# Designing a nanobody against the toxin RelE

An aspartate projects from a helix of the addiction module toxin RelE, and the starting nanobody's CDR2 loop gathers around it. Hydrophobic side chains and lysines lie along the same helix.

Target sequence: MLRIFETKYFYKWAEAHNIEDNSLVKAIDELCYGNTDGDLGGFLHKKRVARQGQGKSKGYRTIIALKIDEKAFFVYGFAKNDLGNIDTKTLKAFKQLAKDFMSMNNTQIELALSNKELFEVDNHGKK

Starting nanobody: QVQLVESGGGLVQPGRSLRLSCAASGYSISLNVMAWYRQAPGKQRELVASITFLRRTDYADSVKGRFTISRDNGKNTVYLQMNSLKPEDTAVYYCNVLGGNYWGQGTQVTVSS

All structures and binding outcomes here are computed predictions, not measurements. Residues are numbered sequentially along each chain, not by an antibody scheme. Every substitution is in the binder, and each candidate is built from and compared with the best design so far.

## Gly99Ser

Q: Gly99 in CDR3 makes a backbone hydrogen bond to target Tyr76. What does a serine do here?

A: The modelled interface is essentially unchanged, and glycine stays. Ser99 loses the bond and only grazes target Tyr9, Tyr76 and Phe94, which suggests that the bond is dispensable.

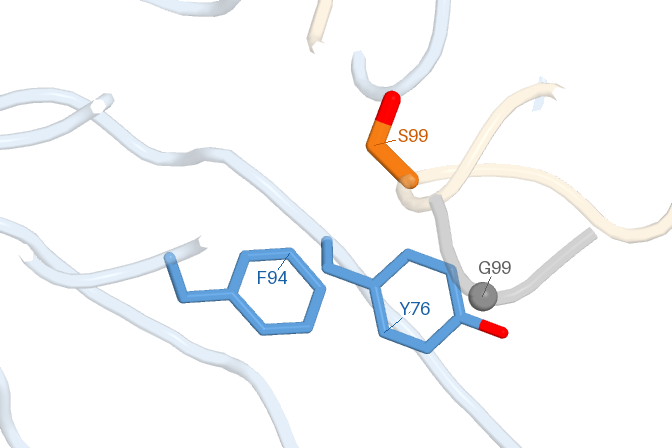
Gly99Ser beside target Tyr76 and Phe94, with the old side chain gray, the new one orange and target residues blue. In every panel, a dashed line is a polar contact in that particular model; the discussion ignores those that don't recur across predictions.

## Leu54Lys

Q: Leu54 in CDR2 rests against target Asp100 and hydrogen-bonds to it through the backbone. How does lysine compare?

A: The modelled interface improves, and Leu54Lys is carried forward. Lys54 keeps both contacts and adds hydrogen bonds to target Gln108 and to the side chain and backbone of Ser103. A long side chain with a polar tip probably suits this polar patch, where leucine's side chain cannot hydrogen-bond.

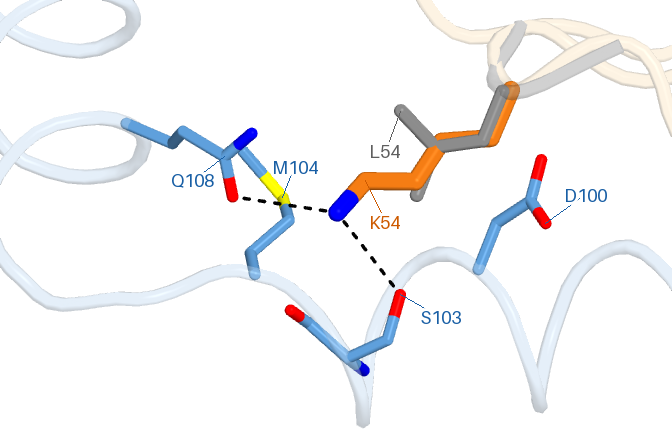
Leu54Lys with target Asp100, Ser103, Met104 and Gln108.

## Asp58Thr

Q: Asp58 in CDR2 lies against target Lys92 and forms a salt bridge with it. What happens with neutral threonine?

A: The modelled interface holds about level, so Asp58 remains. Thr58 gives up the salt bridge but packs against target Lys92 and Ala93. The added packing may compensate, or the bridge may be worth little, as is common where water competes for the charges.

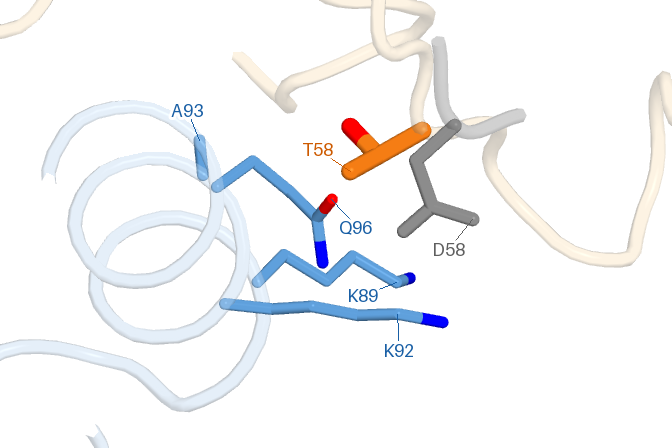
Asp58Thr with target Lys89, Lys92, Ala93 and Gln96.

## Val33Phe + Arg56Ser

Q: Val33 in CDR1 touches target Leu97. Arg56 in CDR2 lies along target Gln96 and Lys99 and forms a salt bridge with Asp100. What if the first grows and the second shrinks?

A: The modelled interface deteriorates sharply, and both substitutions are dropped. Phe33 meets target Ala93 and Leu97, while Ser56 keeps only Gln96. Binder Thr52 now packs against target Asp100, but that aspartate loses its salt bridge and its bonds to the backbone of binder Phe53 and Lys54. The bulky ring, the missing charge or both may displace CDR2.

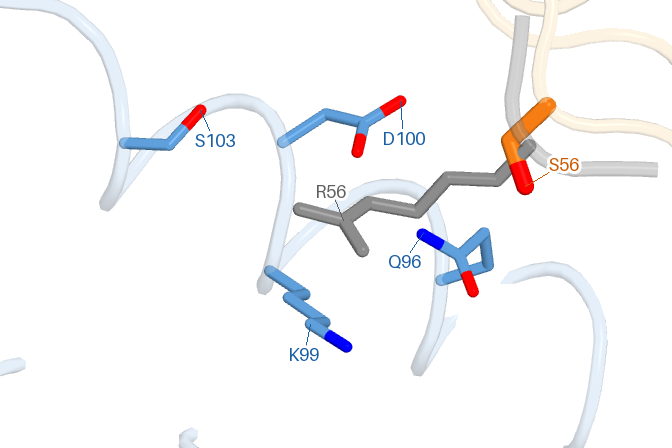
Arg56Ser with target Gln96, Lys99, Asp100 and Ser103.

## Arg55Tyr + Arg56Gln

Q: Binder Arg55 only brushes target Asp100, whereas Arg56 pairs with its charge. What follows when both become neutral?

A: The modelled interface deteriorates, so the arginines stay. Tyr55 is just as peripheral, and Gln56 touches target Gln96 but loses Lys99 and the salt bridge. The lost bridge is a plausible cause, shared with the previous candidate, although neither candidate changes position 56 alone.

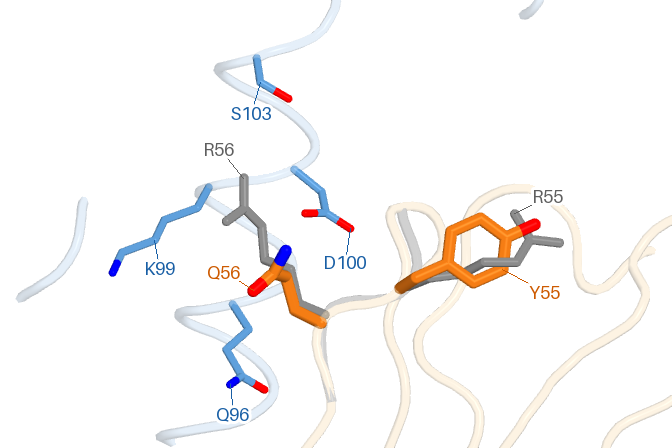
Arg55Tyr + Arg56Gln with target Gln96, Lys99, Asp100 and Ser103.

## Thr52His

Q: Thr52 in CDR2 packs against target Gln96 and hydrogen-bonds to Asp100. How does histidine, also capable of hydrogen bonding, fare?

A: The modelled interface deteriorates greatly, and Thr52 is retained. The prediction cannot place this binder reliably, so there are no new contacts to read. The ring may be too large for a spot where threonine holds a hydroxyl close to the aspartate.

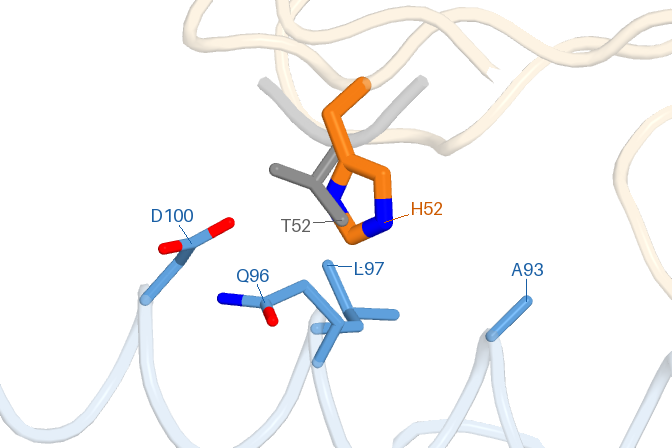
Thr52His with target Ala93, Gln96, Leu97 and Asp100.

## Phe53Ile

Q: Phe53 in CDR2 nestles among target Leu97, Asp100, Phe101 and Met104, with a backbone hydrogen bond to Asp100. What does isoleucine do?

A: A large deterioration of the modelled interface follows, and Phe53 stays. No trustworthy arrangement of the complex emerges. Hydrophobic character alone seems insufficient, perhaps because a shorter, branched side chain cannot fill the space of a flat ring.

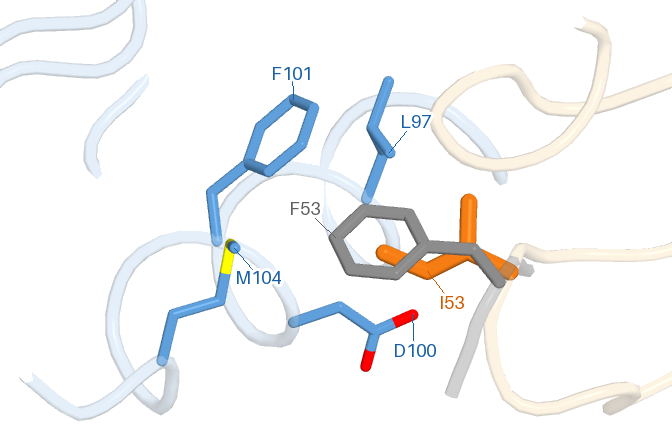
Phe53Ile with target Leu97, Asp100, Phe101 and Met104.

## Lys54Pro + Arg55Gly

Q: Binder Lys54 bonds to target Asp100 through its backbone and also reaches Ser103 and Gln108, while binder Arg55 skims Asp100. What comes of proline followed by glycine?

A: The modelled interface deteriorates severely, and neither is kept. The binder's placement becomes uncertain. Proline has no backbone NH to donate to an aspartate, and glycine may loosen the loop, but their effects cannot be separated.

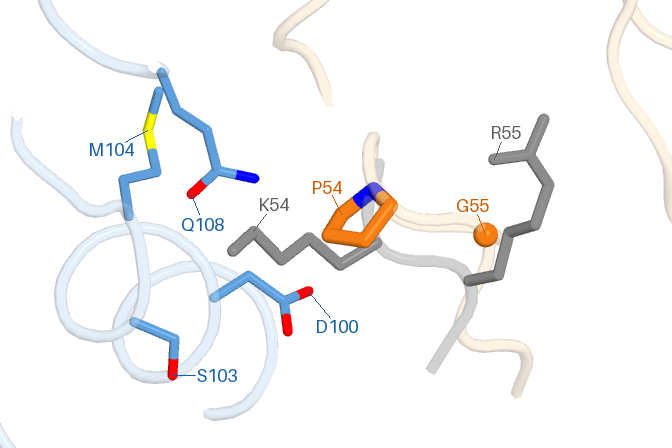
Lys54Pro + Arg55Gly with target Asp100, Ser103, Met104 and Gln108.

## Asn32Phe

Q: Asn32 in CDR1 makes only glancing contact with target Tyr9 and Leu97. What is the effect of an aromatic ring here?

A: The modelled interface deteriorates, leaving Asn32 in place. Phe32 does pack against target Tyr9, so the contacts do not explain the result.

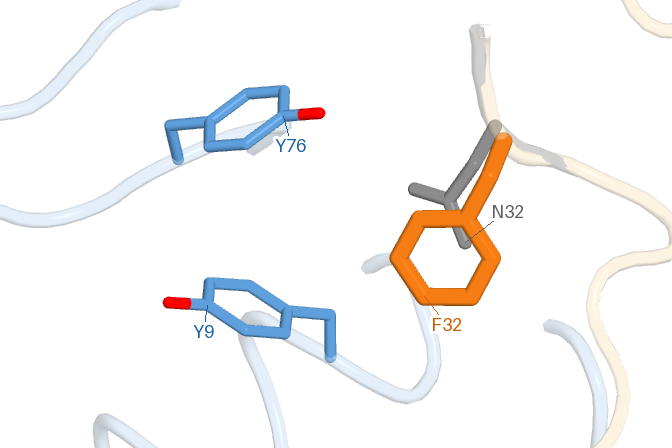
Asn32Phe with target Tyr9 and Tyr76.

## Gly100Pro

Q: The binder's Gly100, in CDR3, has no consistent contact with the target. What does proline change?

A: With proline the modelled interface improves, and this candidate becomes the best design so far. Pro100 settles against target Tyr9. Meanwhile binder Leu98 loses its packing on target Ala93, and binder Gly99 its backbone bond to target Tyr76. Proline often sits well against aromatic rings and also stiffens a loop, which together may outweigh those losses.

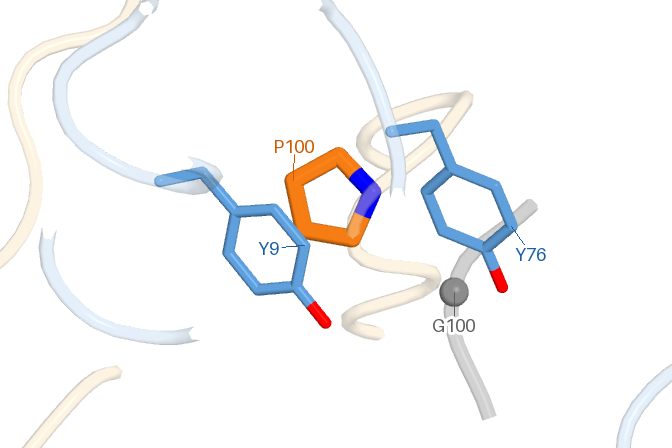
Gly100Pro with target Tyr9 and Tyr76.

## Phe53Arg

Q: Binder Phe53 touches the target's acidic Asp100 as well as Leu97, Phe101 and Met104. How does a positively charged arginine fare?

A: The modelled interface deteriorates steeply, and the substitution is discarded. The complex has no dependable predicted geometry. Placing a charge among hydrophobic side chains probably costs more than the nearby aspartate can repay.

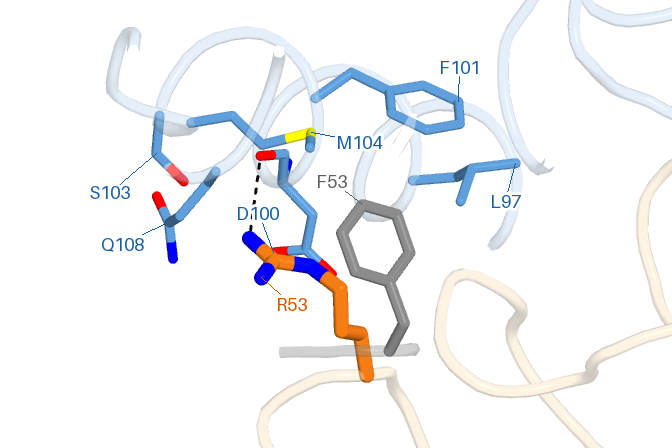
Phe53Arg with target Leu97, Asp100, Phe101, Ser103, Met104 and Gln108.

## Phe53Tyr

Q: Tyrosine adds just a hydroxyl to the ring that binder Phe53 presses against target Leu97, Asp100, Phe101 and Met104. What results?

A: The modelled interface deteriorates, and phenylalanine remains. Tyr53 keeps the backbone bond to target Asp100 but loses the ring's packing, although binder Thr52 gains contact with target Leu97. The hydrophobic patch may offer the hydroxyl neither room nor a partner.

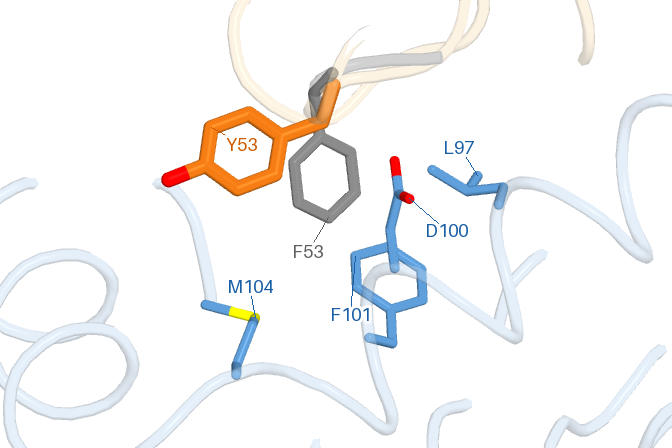
Phe53Tyr with target Leu97, Asp100, Phe101 and Met104.

## Leu98Phe + Gly99Ala

Q: In CDR3, Leu98 now only grazes target Thr90, Ala93 and Phe94, and Gly99 scarcely reaches target Tyr76 and Phe94. What happens when both grow?

A: The modelled interface deteriorates, so the pair is set aside. Phe98 packs against target Thr90 and Ala93, and Ala99 against target Tyr76, but binder Leu31 loses target Phe101. The added bulk may shift the binder and disturb CDR1, though neither substitution can be blamed alone.

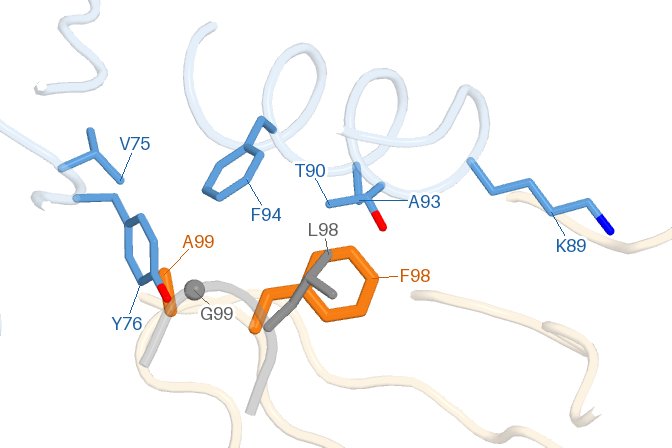
Leu98Phe + Gly99Ala with target Val75, Tyr76, Lys89, Thr90, Ala93 and Phe94.

## Tyr27Trp + Gly99Leu

Q: Tyr27 in CDR1 lightly touches target Tyr9, and Gly99 in CDR3 sits at the fringe of target Tyr76 and Phe94. What do tryptophan and leucine do?

A: The modelled interface improves, and both are carried forward. Trp27 lies against target Lys8, Tyr9 and Lys12. Leu99 reaches in among target Thr7, Tyr9, Val75, Tyr76, Phe94 and Leu97, while binder Leu98 regains target Ala93. Leucine appears to fill a largely hydrophobic hollow, and tryptophan to cover the surface beside it. Either or both could account for the gain.

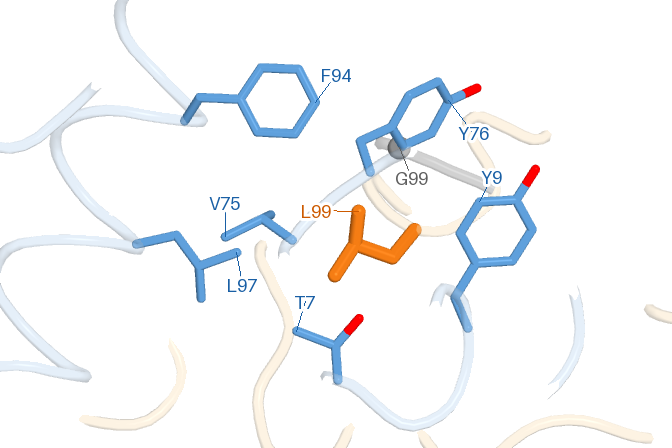
Gly99Leu with target Thr7, Tyr9, Val75, Tyr76, Phe94 and Leu97.

## Phe53Ile + Leu99Ile

Q: Binder Phe53 occupies the patch around target Phe101 and Met104, and binder Leu99 the hollow around target Tyr76 and Phe94. What if both become isoleucine?

A: The modelled interface deteriorates by a wide margin, and neither is adopted. Ile53 loses target Met104, and Ile99 loses target Thr7. Binder Lys54 also lets go of target Ser103, as framework Leu47 does of target Lys89. Binder Ser30 and Arg56 gain hydrogen bonds to target Glu117 and Gln96 respectively, but Arg56 comes close to the like charge of target Lys99. Phe53Ile is the likelier cause, given its earlier result alone, and the effect of Leu99Ile is unresolved.

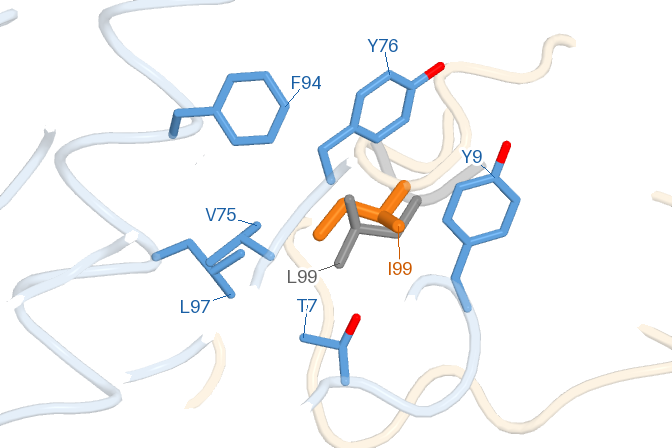
Leu99Ile with target Thr7, Tyr9, Val75, Tyr76, Phe94 and Leu97.

## Lys54Tyr

Q: Binder Lys54 now packs against target Asp100 and Met104, and hydrogen-bonds to Asp100, Ser103 and Gln108. How does tyrosine compare?

A: The modelled interface is about as good as before, and Lys54 stays. Tyr54 drops the bonds to target Ser103 but preserves the other contacts. This suggests that a polar tip reaching target Gln108 matters more than positive charge.

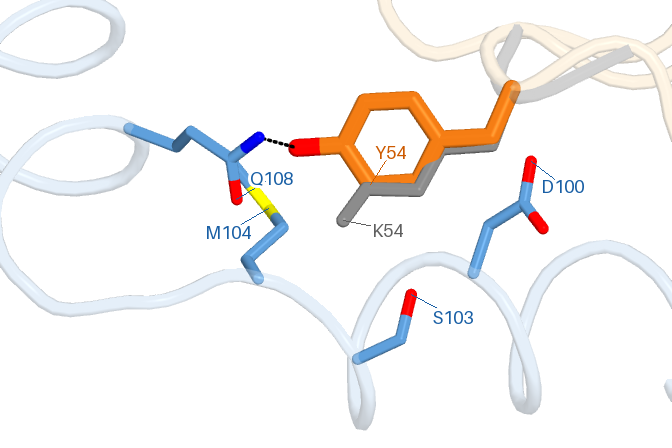
Lys54Tyr with target Asp100, Ser103, Met104 and Gln108.

## What RelE wants from a binder

The best design overall is Tyr27Trp + Leu54Lys + Gly99Leu + Gly100Pro. Its modelled interface improves greatly on the starting one and is predicted with confidence.

Final nanobody: QVQLVESGGGLVQPGRSLRLSCAASGWSISLNVMAWYRQAPGKQRELVASITFKRRTDYADSVKGRFTISRDNGKNTVYLQMNSLKPEDTAVYYCNVLLPNYWGQGTQVTVSS

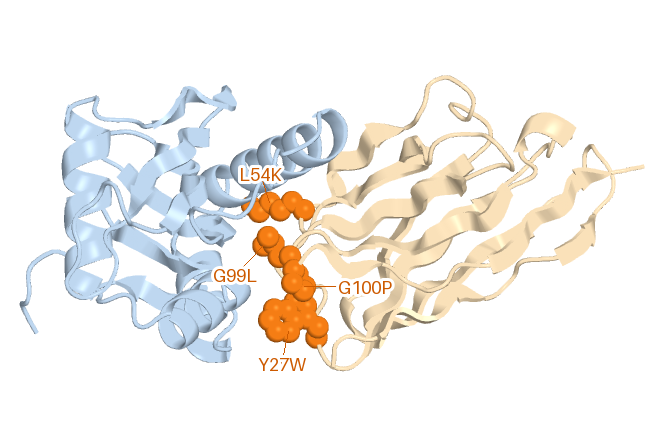
The final complex, with the target pale blue, the binder pale orange and side chains that differ from the start as orange spheres.

The predictions favor a CDR2 that surrounds target Asp100 with a small hydroxyl side chain at position 52, backbone hydrogen bonds from 53 and 54, and probably an arginine at 56. Position 53 calls for phenylalanine against target Leu97, Phe101 and Met104. Position 54 suits a long side chain with a polar tip, either lysine or tyrosine, while the salt bridge at 58 appears optional.

They also favor hydrophobic cover around target Tyr9, supplied by proline at binder position 100 and by leucine at 99 together with tryptophan at 27. Binder Leu31, Val33 and Leu98 provide further nonpolar packing.

The predictions disfavor isoleucine, arginine or tyrosine at binder position 53, histidine at 52 and phenylalanine at 32. Proline at 54, phenylalanine at 33 or 98, and removal of Arg56 are also suspect, though each is seen only alongside another substitution. Added bulk seems to pay when it fills open space and leaves the contacts with target Asp100 and Phe101 intact.